Designing a minibinder for an acyl carrier protein

The starting design is a helical minibinder of 77 residues that lays its first two helices against the target, an acyl carrier protein from Massilia. All structures and binding outcomes here are computer predictions, not measurements.

Target: MSIDTFIGHFAEALETGAGALTPQTVFKDLDNWDSLAALSVIAMIDEHYGASIGGADLEKARSLQDLHELVAQRRA

Starting binder: SRYDRLVRYLRRIGRNAEANEEAYARFRRRLRRFAARVSSLLSDAEKEELRDAVREHFRRHGDVSPDVLDEILRAIA

This is the structural model for those sequences.
């Protein structure tokens, strides 16, 4: 599962341009990050990766790379 | 609308939910998990807005049964 593909899905979930995001992006610092964004990301992860992620998981992860690695672990 | 992603997600998990027992069980599990997240993350006002968006979108498309729609709306009440 490619990090580039994950960033694309993440960008779609936030309705933001993928080109501004990198694996090192701290997603909780994004201007459009709020409770609705968190819920949209949780729904995206369920839909595309079949993984169950909650608010606590999003709180612990800092970068998109961190989140991608967590999703990979939860799929296994 | 700001709820478009969530409404499309709910429609996709509700589509074909009644095709067989396994599909319905999968739909119920996903809905239950989603509803728990809604309860912890959205205000009452945001929940009502989401319900309104769901009603409008599902009526327009008609590919989710009324029973499944009602189940979704109750879950995010």
């Amino acid at each position: 599962m490619s990090i580039d593909t994950f960033i694309g899905h993440f960008a779609e979930a936030l309705e933001t341009g993928a080109g501004a995001l990198t694996p090192q992006t701290v997603f909780k610092d994004l201007d459009n990050w709020d409770s609705l964004a968190a819920l949209s990301v949780i729904a995206m992860i369920d839909e595309h990766y079949g993984a169950s992620i909650g608010g606590a998981d999003l709180e612990k992860a800092r970068s998109l790379q961190d989140l991608h690695e967590l999703v990979a672990q939860r799929r296994a | 609308s700001r709820y478009d992603r969530l409404v499309r997600y709910l429609r996709r998990i509700g589509r074909n939910a009644e095709a067989n027992e396994e599909a319905y069980a999968r739909f119920r599990r996903r809905l239950r998990r989603f509803a728990a997240r809604v309860s912890s993350l959205l205000s009452d006002a945001e929940k009502e807005e989401l319900r309104d968006a769901v009603r409008e979108h599902f009526r327009r498309h008609g590919d989710v049964s009324p029973d499944v729609l009602d189940e979704i709306l109750r879950a995010i009440a």

The binder's Arg2, Tyr3, Leu6, Phe34, Val38, Leu41 and Leu42 cover a hydrophobic patch formed by the target's Leu36 and Leu39. Beside it, the binder's Tyr9, Arg30 and Arg33 meet target Asp46, while its Arg5 and Arg12 pair with target Glu12 and Glu47. Each trial is compared with the reference, the best design so far, which begins as this one.

Weaker or stronger: the binder with Y9A?

Prediction: Much weaker. Tyr9, in the binder's first helix, packs against target Ala43 and Asp46 and hydrogen-bonds to the latter. Alanine only grazes Ala43, and binder Leu6 and Phe34 also lose contacts with the hydrophobic patch. The ring's reach and its hydroxyl probably both help to seat the helix.

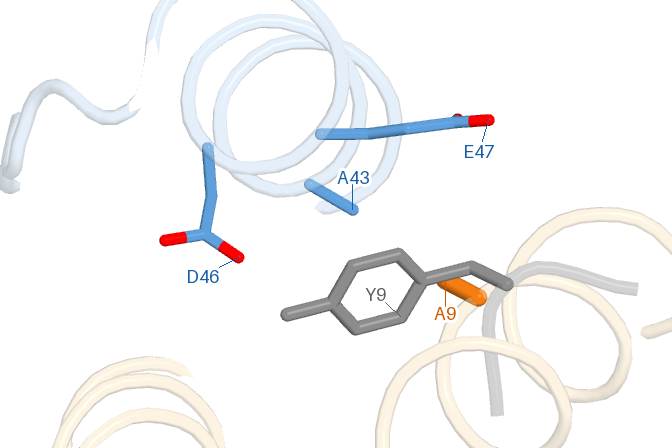
Y9A by target Ala43, Asp46 and Glu47, with the old side chain gray, the new one orange and target residues blue. Throughout, dashed lines are the polar contacts of just the one model drawn; the text follows the consensus of the predictions, so the two can differ.

Tighter or looser binding after R2H/F34P?

Prediction: Far looser. In the reference, binder Arg2 rests on target Leu36 and binder Phe34 on target Leu39, but the variant cannot be placed reliably. Proline within the second helix is the likelier cause because it interrupts backbone hydrogen bonding, although the two effects are not separated.

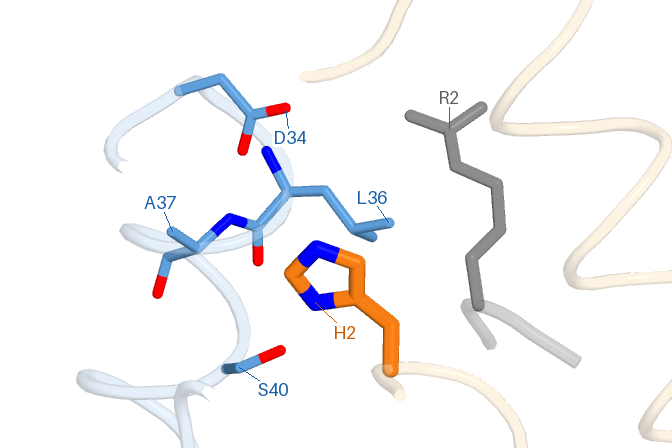
R2H, overlaid on the earlier pose, with target Asp34, Leu36, Ala37 and Ser40.

Is the R2K/R12K variant predicted to be the better binder?

Prediction: No, comparable, so the reference stays. Binder Lys2 still lies against target Leu36, and binder Lys12 keeps the salt bridge to target Glu47. A long, positively charged side chain seems sufficient at both sites.

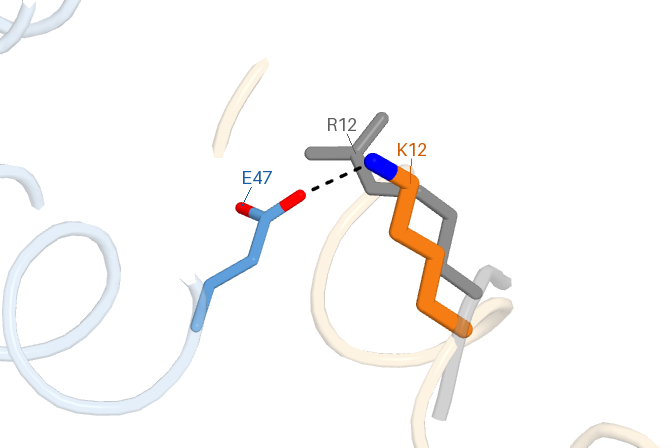
R12K beside target Glu47.

How would you characterise the impact of R30E/F34G on the bound state?

Prediction: It is greatly destabilised, and no dependable pose emerges. Glutamate puts a negative charge where binder Arg30 paired with target Asp46. Glycine removes the ring that covered target Leu39 and tends to loosen a helix. Either could be responsible.

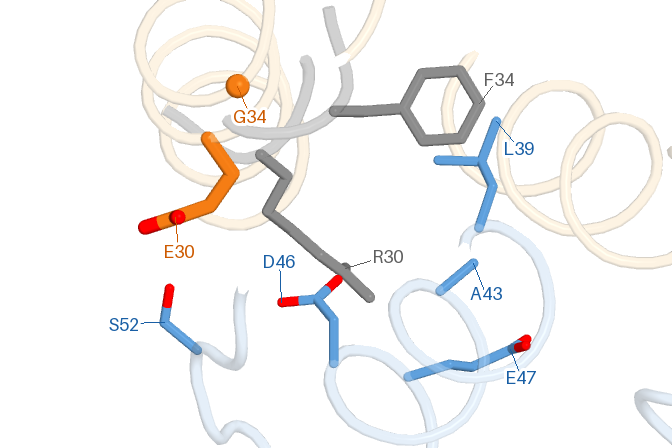
R30E/F34G, overlaid on the earlier pose, with target Leu39, Ala43, Asp46, Glu47 and Ser52.

Is F34I good or bad news for binding?

Prediction: Very bad news. This substitution alone replaces the binder's ring on target Leu39 and leaves the pose uncertain. Hydrophobicity is apparently not enough here. Isoleucine is shorter and branches next to the backbone, which may spoil the fit.

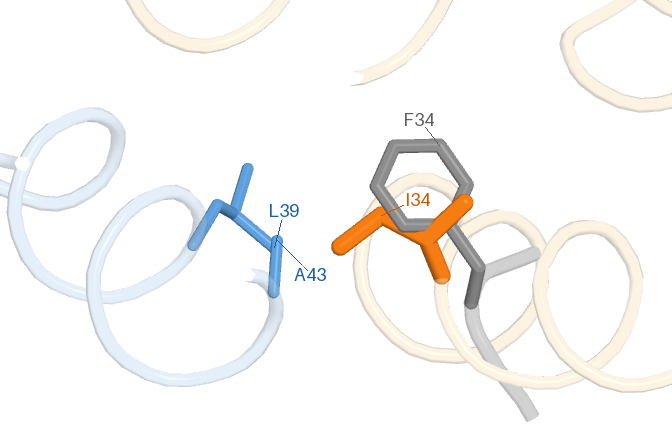
F34I near target Leu39 and Ala43.

Does L6I leave binding unchanged?

Prediction: Yes, about unchanged. Leu6, in the binder's first helix, touches target Leu36, Leu39 and Ser40, whereas isoleucine keeps only Leu39. That may be the contact that matters most at this position. The substitution is not kept.

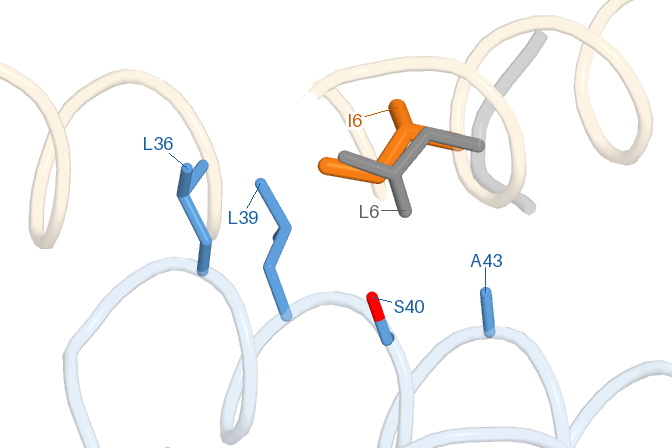
L6I among target Leu36, Leu39, Ser40 and Ala43.

Weaker or stronger: the binder with F34M/L41K?

Prediction: Neither, and the reference stands. Binder Met34 packs on target Ala43 in place of Leu39. Binder Lys41 lacks the backbone hydrogen bond that Leu41 made to target Ser35, but lies along Ser35, Ala38 and Leu39. Both new side chains have long, flexible nonpolar stretches that plausibly replace the old packing.

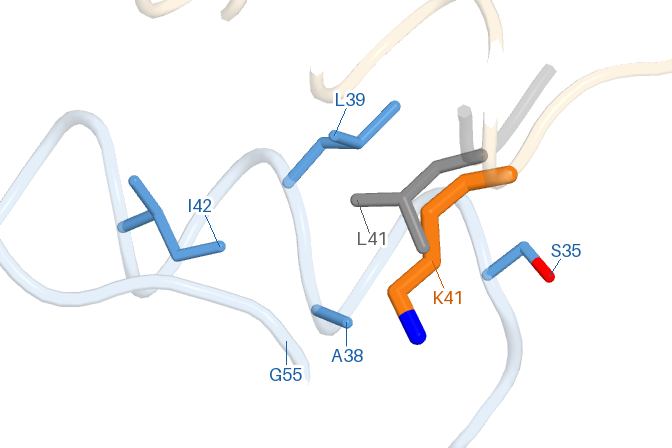
L41K with target Ser35, Ala38, Leu39, Ile42 and Gly55.

Tighter or looser binding after R33I?

Prediction: Much looser. The salt bridge from the binder's second helix to target Asp46 disappears, and isoleucine merely brushes target Ser52 and Ile53. Binder Leu6 also slips off target Leu36 and Ser40. The lost bridge need not be the whole reason, since a branched, nonpolar side chain may itself suit this polar edge poorly.

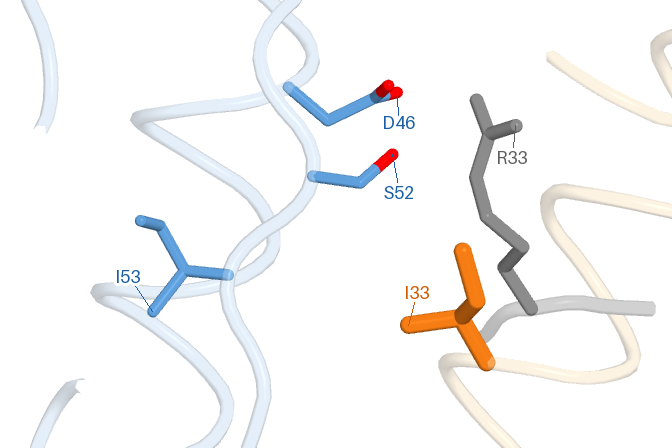
R33I near target Asp46, Ser52 and Ile53.

Is the L6R/L41M variant predicted to be the better binder?

Prediction: No, far worse, with no trustworthy pose. Both binder leucines sat on target Leu39. Methionine is a mild replacement, while arginine brings a charge into the hydrophobic patch, so L6R is the more probable cause, though it is not tested alone.

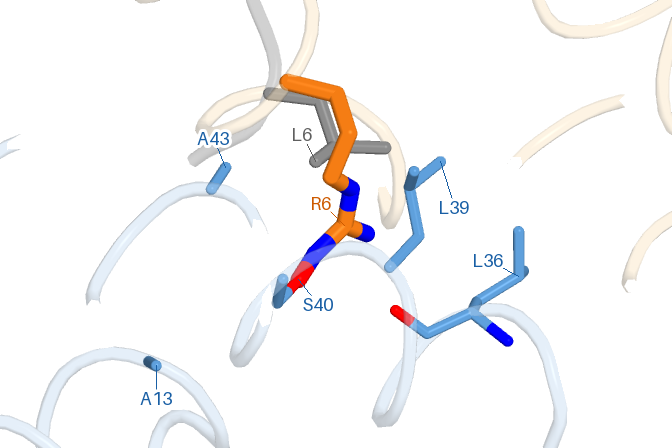
L6R with target Ala13, Leu36, Leu39, Ser40 and Ala43.

How would you characterise the impact of Y9Q/L41F on the bound state?

Prediction: It is destabilised. Binder Gln9 hydrogen-bonds to the backbone of target Ser40, giving up tyrosine's hold on Ala43 and Asp46. Binder Phe41 packs on target Leu39 and Ile42 but loses the bond to Ser35. Binder Arg30 also parts from Asp46, and new salt bridges to target Glu15 and Asp34 do not appear to compensate.

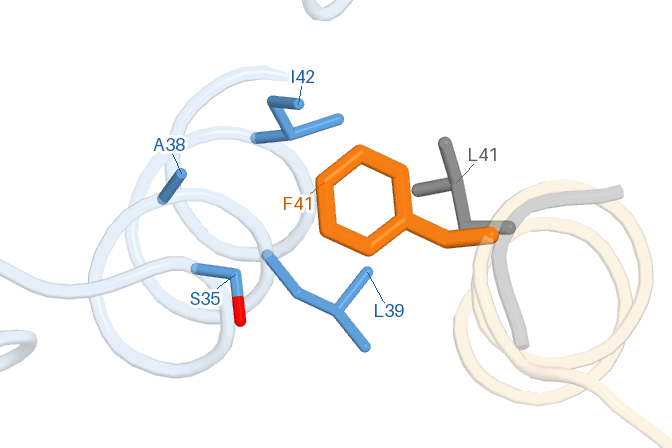
L41F with target Ser35, Ala38, Leu39 and Ile42, the old binder overlaid on the new pose.

Is S40E good or bad news for binding?

Prediction: Good news. The binder's Ser40, in its second helix, has no lasting contact with the target. Glutamate reaches far enough to accept a hydrogen bond from the backbone of target Gly55. This added anchor probably explains the gain, even though binder Phe34 loses touch with target Leu39. S40E joins the reference.

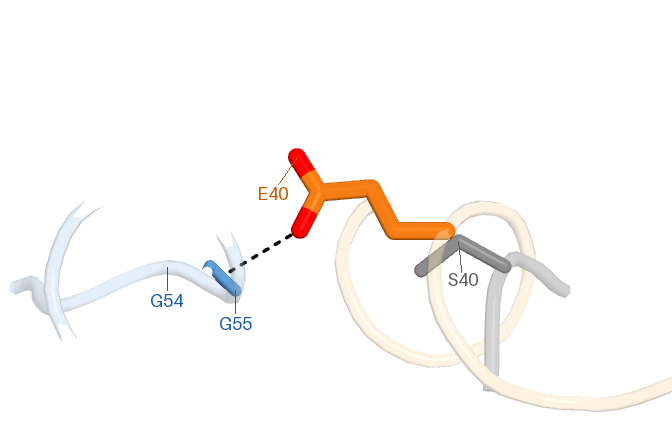
S40E beside target Gly54 and Gly55.

Does L41S leave binding unchanged?

Prediction: No, binding drops sharply. Binder Ser41 retains both the backbone bond to target Ser35 and a contact with Leu39, but neighbouring Glu40 loses its bond to target Gly55. Leucine's bulk may bury more surface and hold this end of the helix where the glutamate can reach.

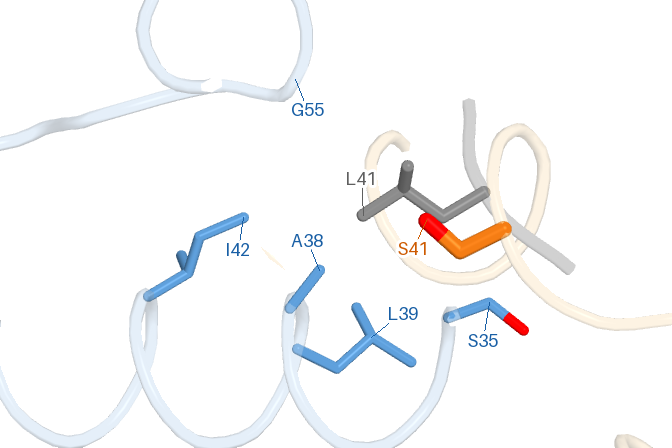
L41S with target Ser35, Ala38, Leu39, Ile42 and Gly55.

Weaker or stronger: the binder with R12K/R30A?

Prediction: Weaker. Binder Lys12 preserves the salt bridge to target Glu47, but Ala30 cannot replace the arginine's bridge to target Asp46, and binder Tyr9 packs less against that aspartate. Since R12K was tolerated earlier, the loss of Arg30 is the likelier explanation.

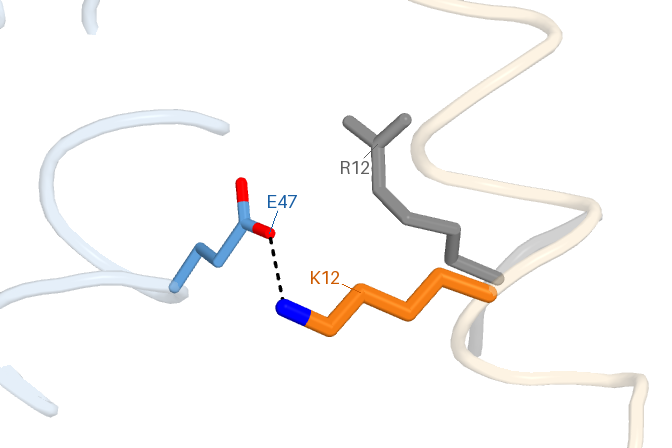
R12K next to target Glu47.

Tighter or looser binding after R33D/L42F?

Prediction: Tighter. In this reference, binder Arg33 only rests on target Ser52, so aspartate, which just grazes that serine, gives up no salt bridge. In the loop after the second helix, binder Leu42 touches only target Leu39, while phenylalanine spans Ser35, Leu36 and Leu39. Target Ser35 also gains a hydrogen bond from binder Glu46 and loses the one from Leu41. Wider coverage of the patch is a plausible reason, but neither substitution is isolated. Both are carried forward.

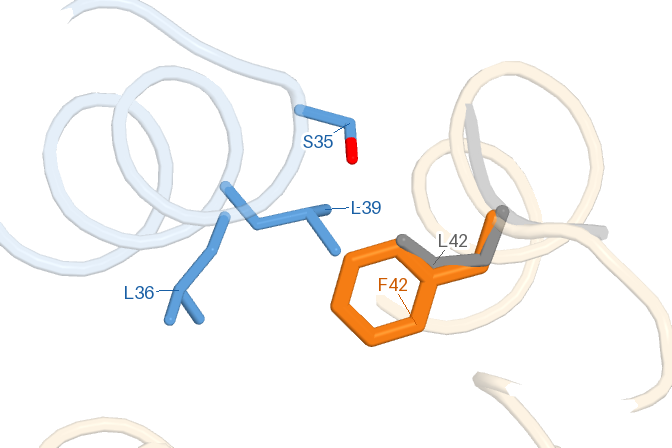
L42F against target Ser35, Leu36 and Leu39.

Is the R37S/I76L variant predicted to be the better binder?

Prediction: Yes, better. Binder Arg37 packs on target Ile42, Ile53 and Gly54 and bonds to the Ile53 backbone, whereas serine makes only glancing contacts. However, binder Glu40 now packs on target Gly55 and adds a bond to the Ala56 backbone, and binder Phe34 returns to target Leu39. The smaller residue may let the helix settle closer. Position 76, in the binder's fourth helix, has no steady target contact either way, though an indirect effect is possible. Both substitutions enter the reference.

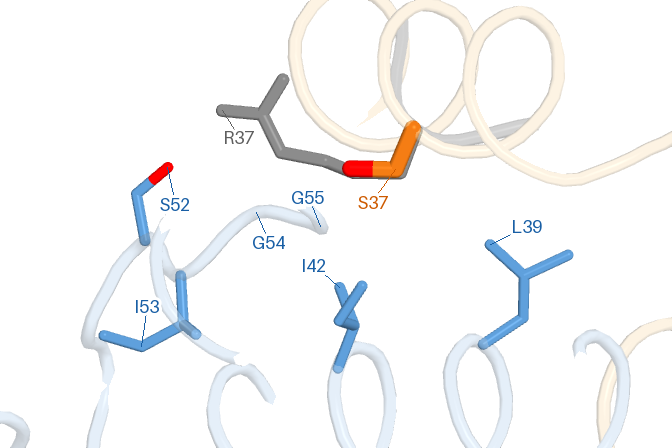
R37S with target Leu39, Ile42, Ser52, Ile53, Gly54 and Gly55.

How would you characterise the impact of Y9E/L41D on the bound state?

Prediction: It is heavily destabilised. Binder Glu9 replaces tyrosine's hydrogen bond to target Asp46 with a nearby like charge. Binder Asp41 contacts target Ser35 but leaves Leu39 and Gly55, which leucine covered. Repulsion and lost hydrophobic packing could both contribute.

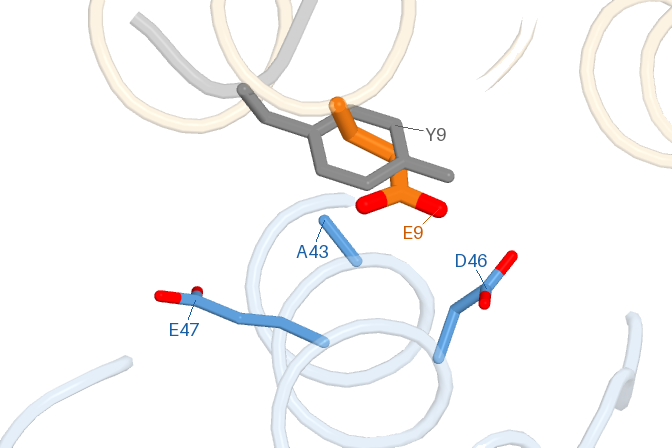
Y9E near target Ala43, Asp46 and Glu47.

Is D33N good or bad news for binding?

Prediction: Neither, so aspartate stays. Binder Asp33 now hydrogen-bonds to target Ser52, and asparagine does the same. The site seems to need a polar group more than a particular charge.

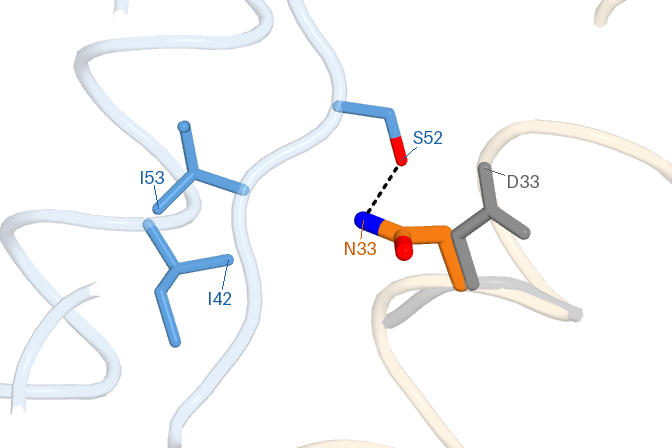
D33N with target Ile42, Ser52 and Ile53.

Does L6I/F34Y leave binding unchanged?

Prediction: Yes, roughly. Binder Ile6 keeps target Leu36 and Leu39 but loses Ser40. Binder Tyr34 retains the ring's contact with target Leu39, bonds to its backbone and also reaches Ile42 and Ala43. These extra contacts bring no clear gain, and the pair is not adopted.

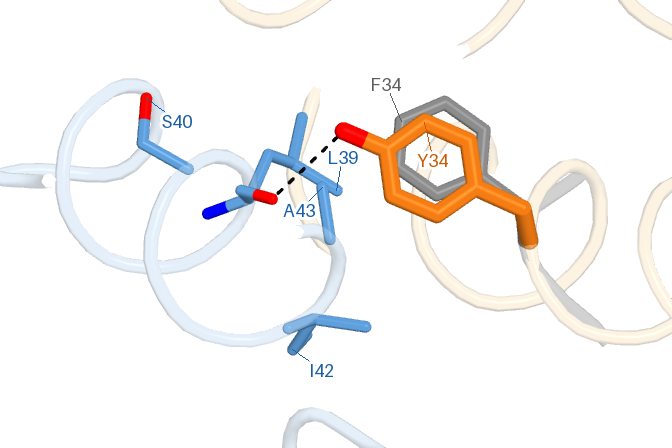
F34Y with target Leu39, Ser40, Ile42 and Ala43.

The best design overall carries R33D/R37S/S40E/L42F/I76L. It is predicted to bind far better than the start, with a confidently modelled interface.

Final binder: SRYDRLVRYLRRIGRNAEANEEAYARFRRRLRDFAASVSELFSDAEKEELRDAVREHFRRHGDVSPDVLDEILRALA

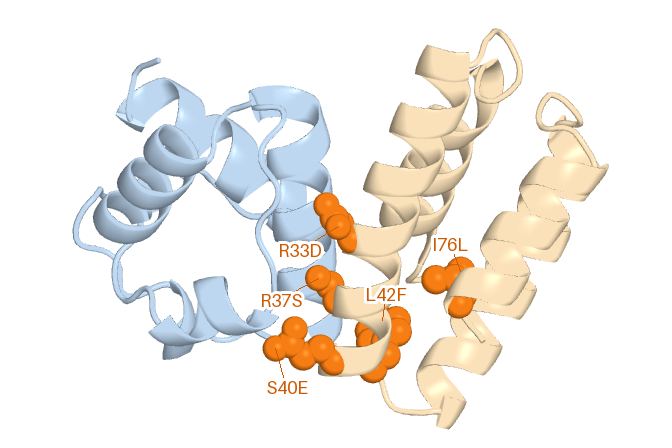
The final complex, with the target pale blue, the binder pale orange and side chains that differ from the start as orange spheres.

The predictions favor a binder that covers the target's Leu36 and Leu39 with substantial nonpolar side chains. That means leucine or isoleucine at binder position 6, an aromatic ring or perhaps methionine at 34, a long side chain such as leucine at 41, and phenylalanine at 42, which arrived together with Asp33. Along the target's acidic Asp46 and Glu47, they favor tyrosine at 9, arginine at 30 and either arginine or lysine at 12. Near the target's Ser52 to Ala56, they favor aspartate or asparagine at 33 and glutamate at 40 to bond with the backbone, probably helped by a small residue at 37.

The single substitutions to avoid, on these predictions, are alanine at 9, isoleucine at 33 or 34, and serine at 41. Paired substitutions also warn, less directly, against proline or glycine at 34, a charge at 6, aspartate at 41, and acidic residues at 9 or 30, where they face the target's Asp46.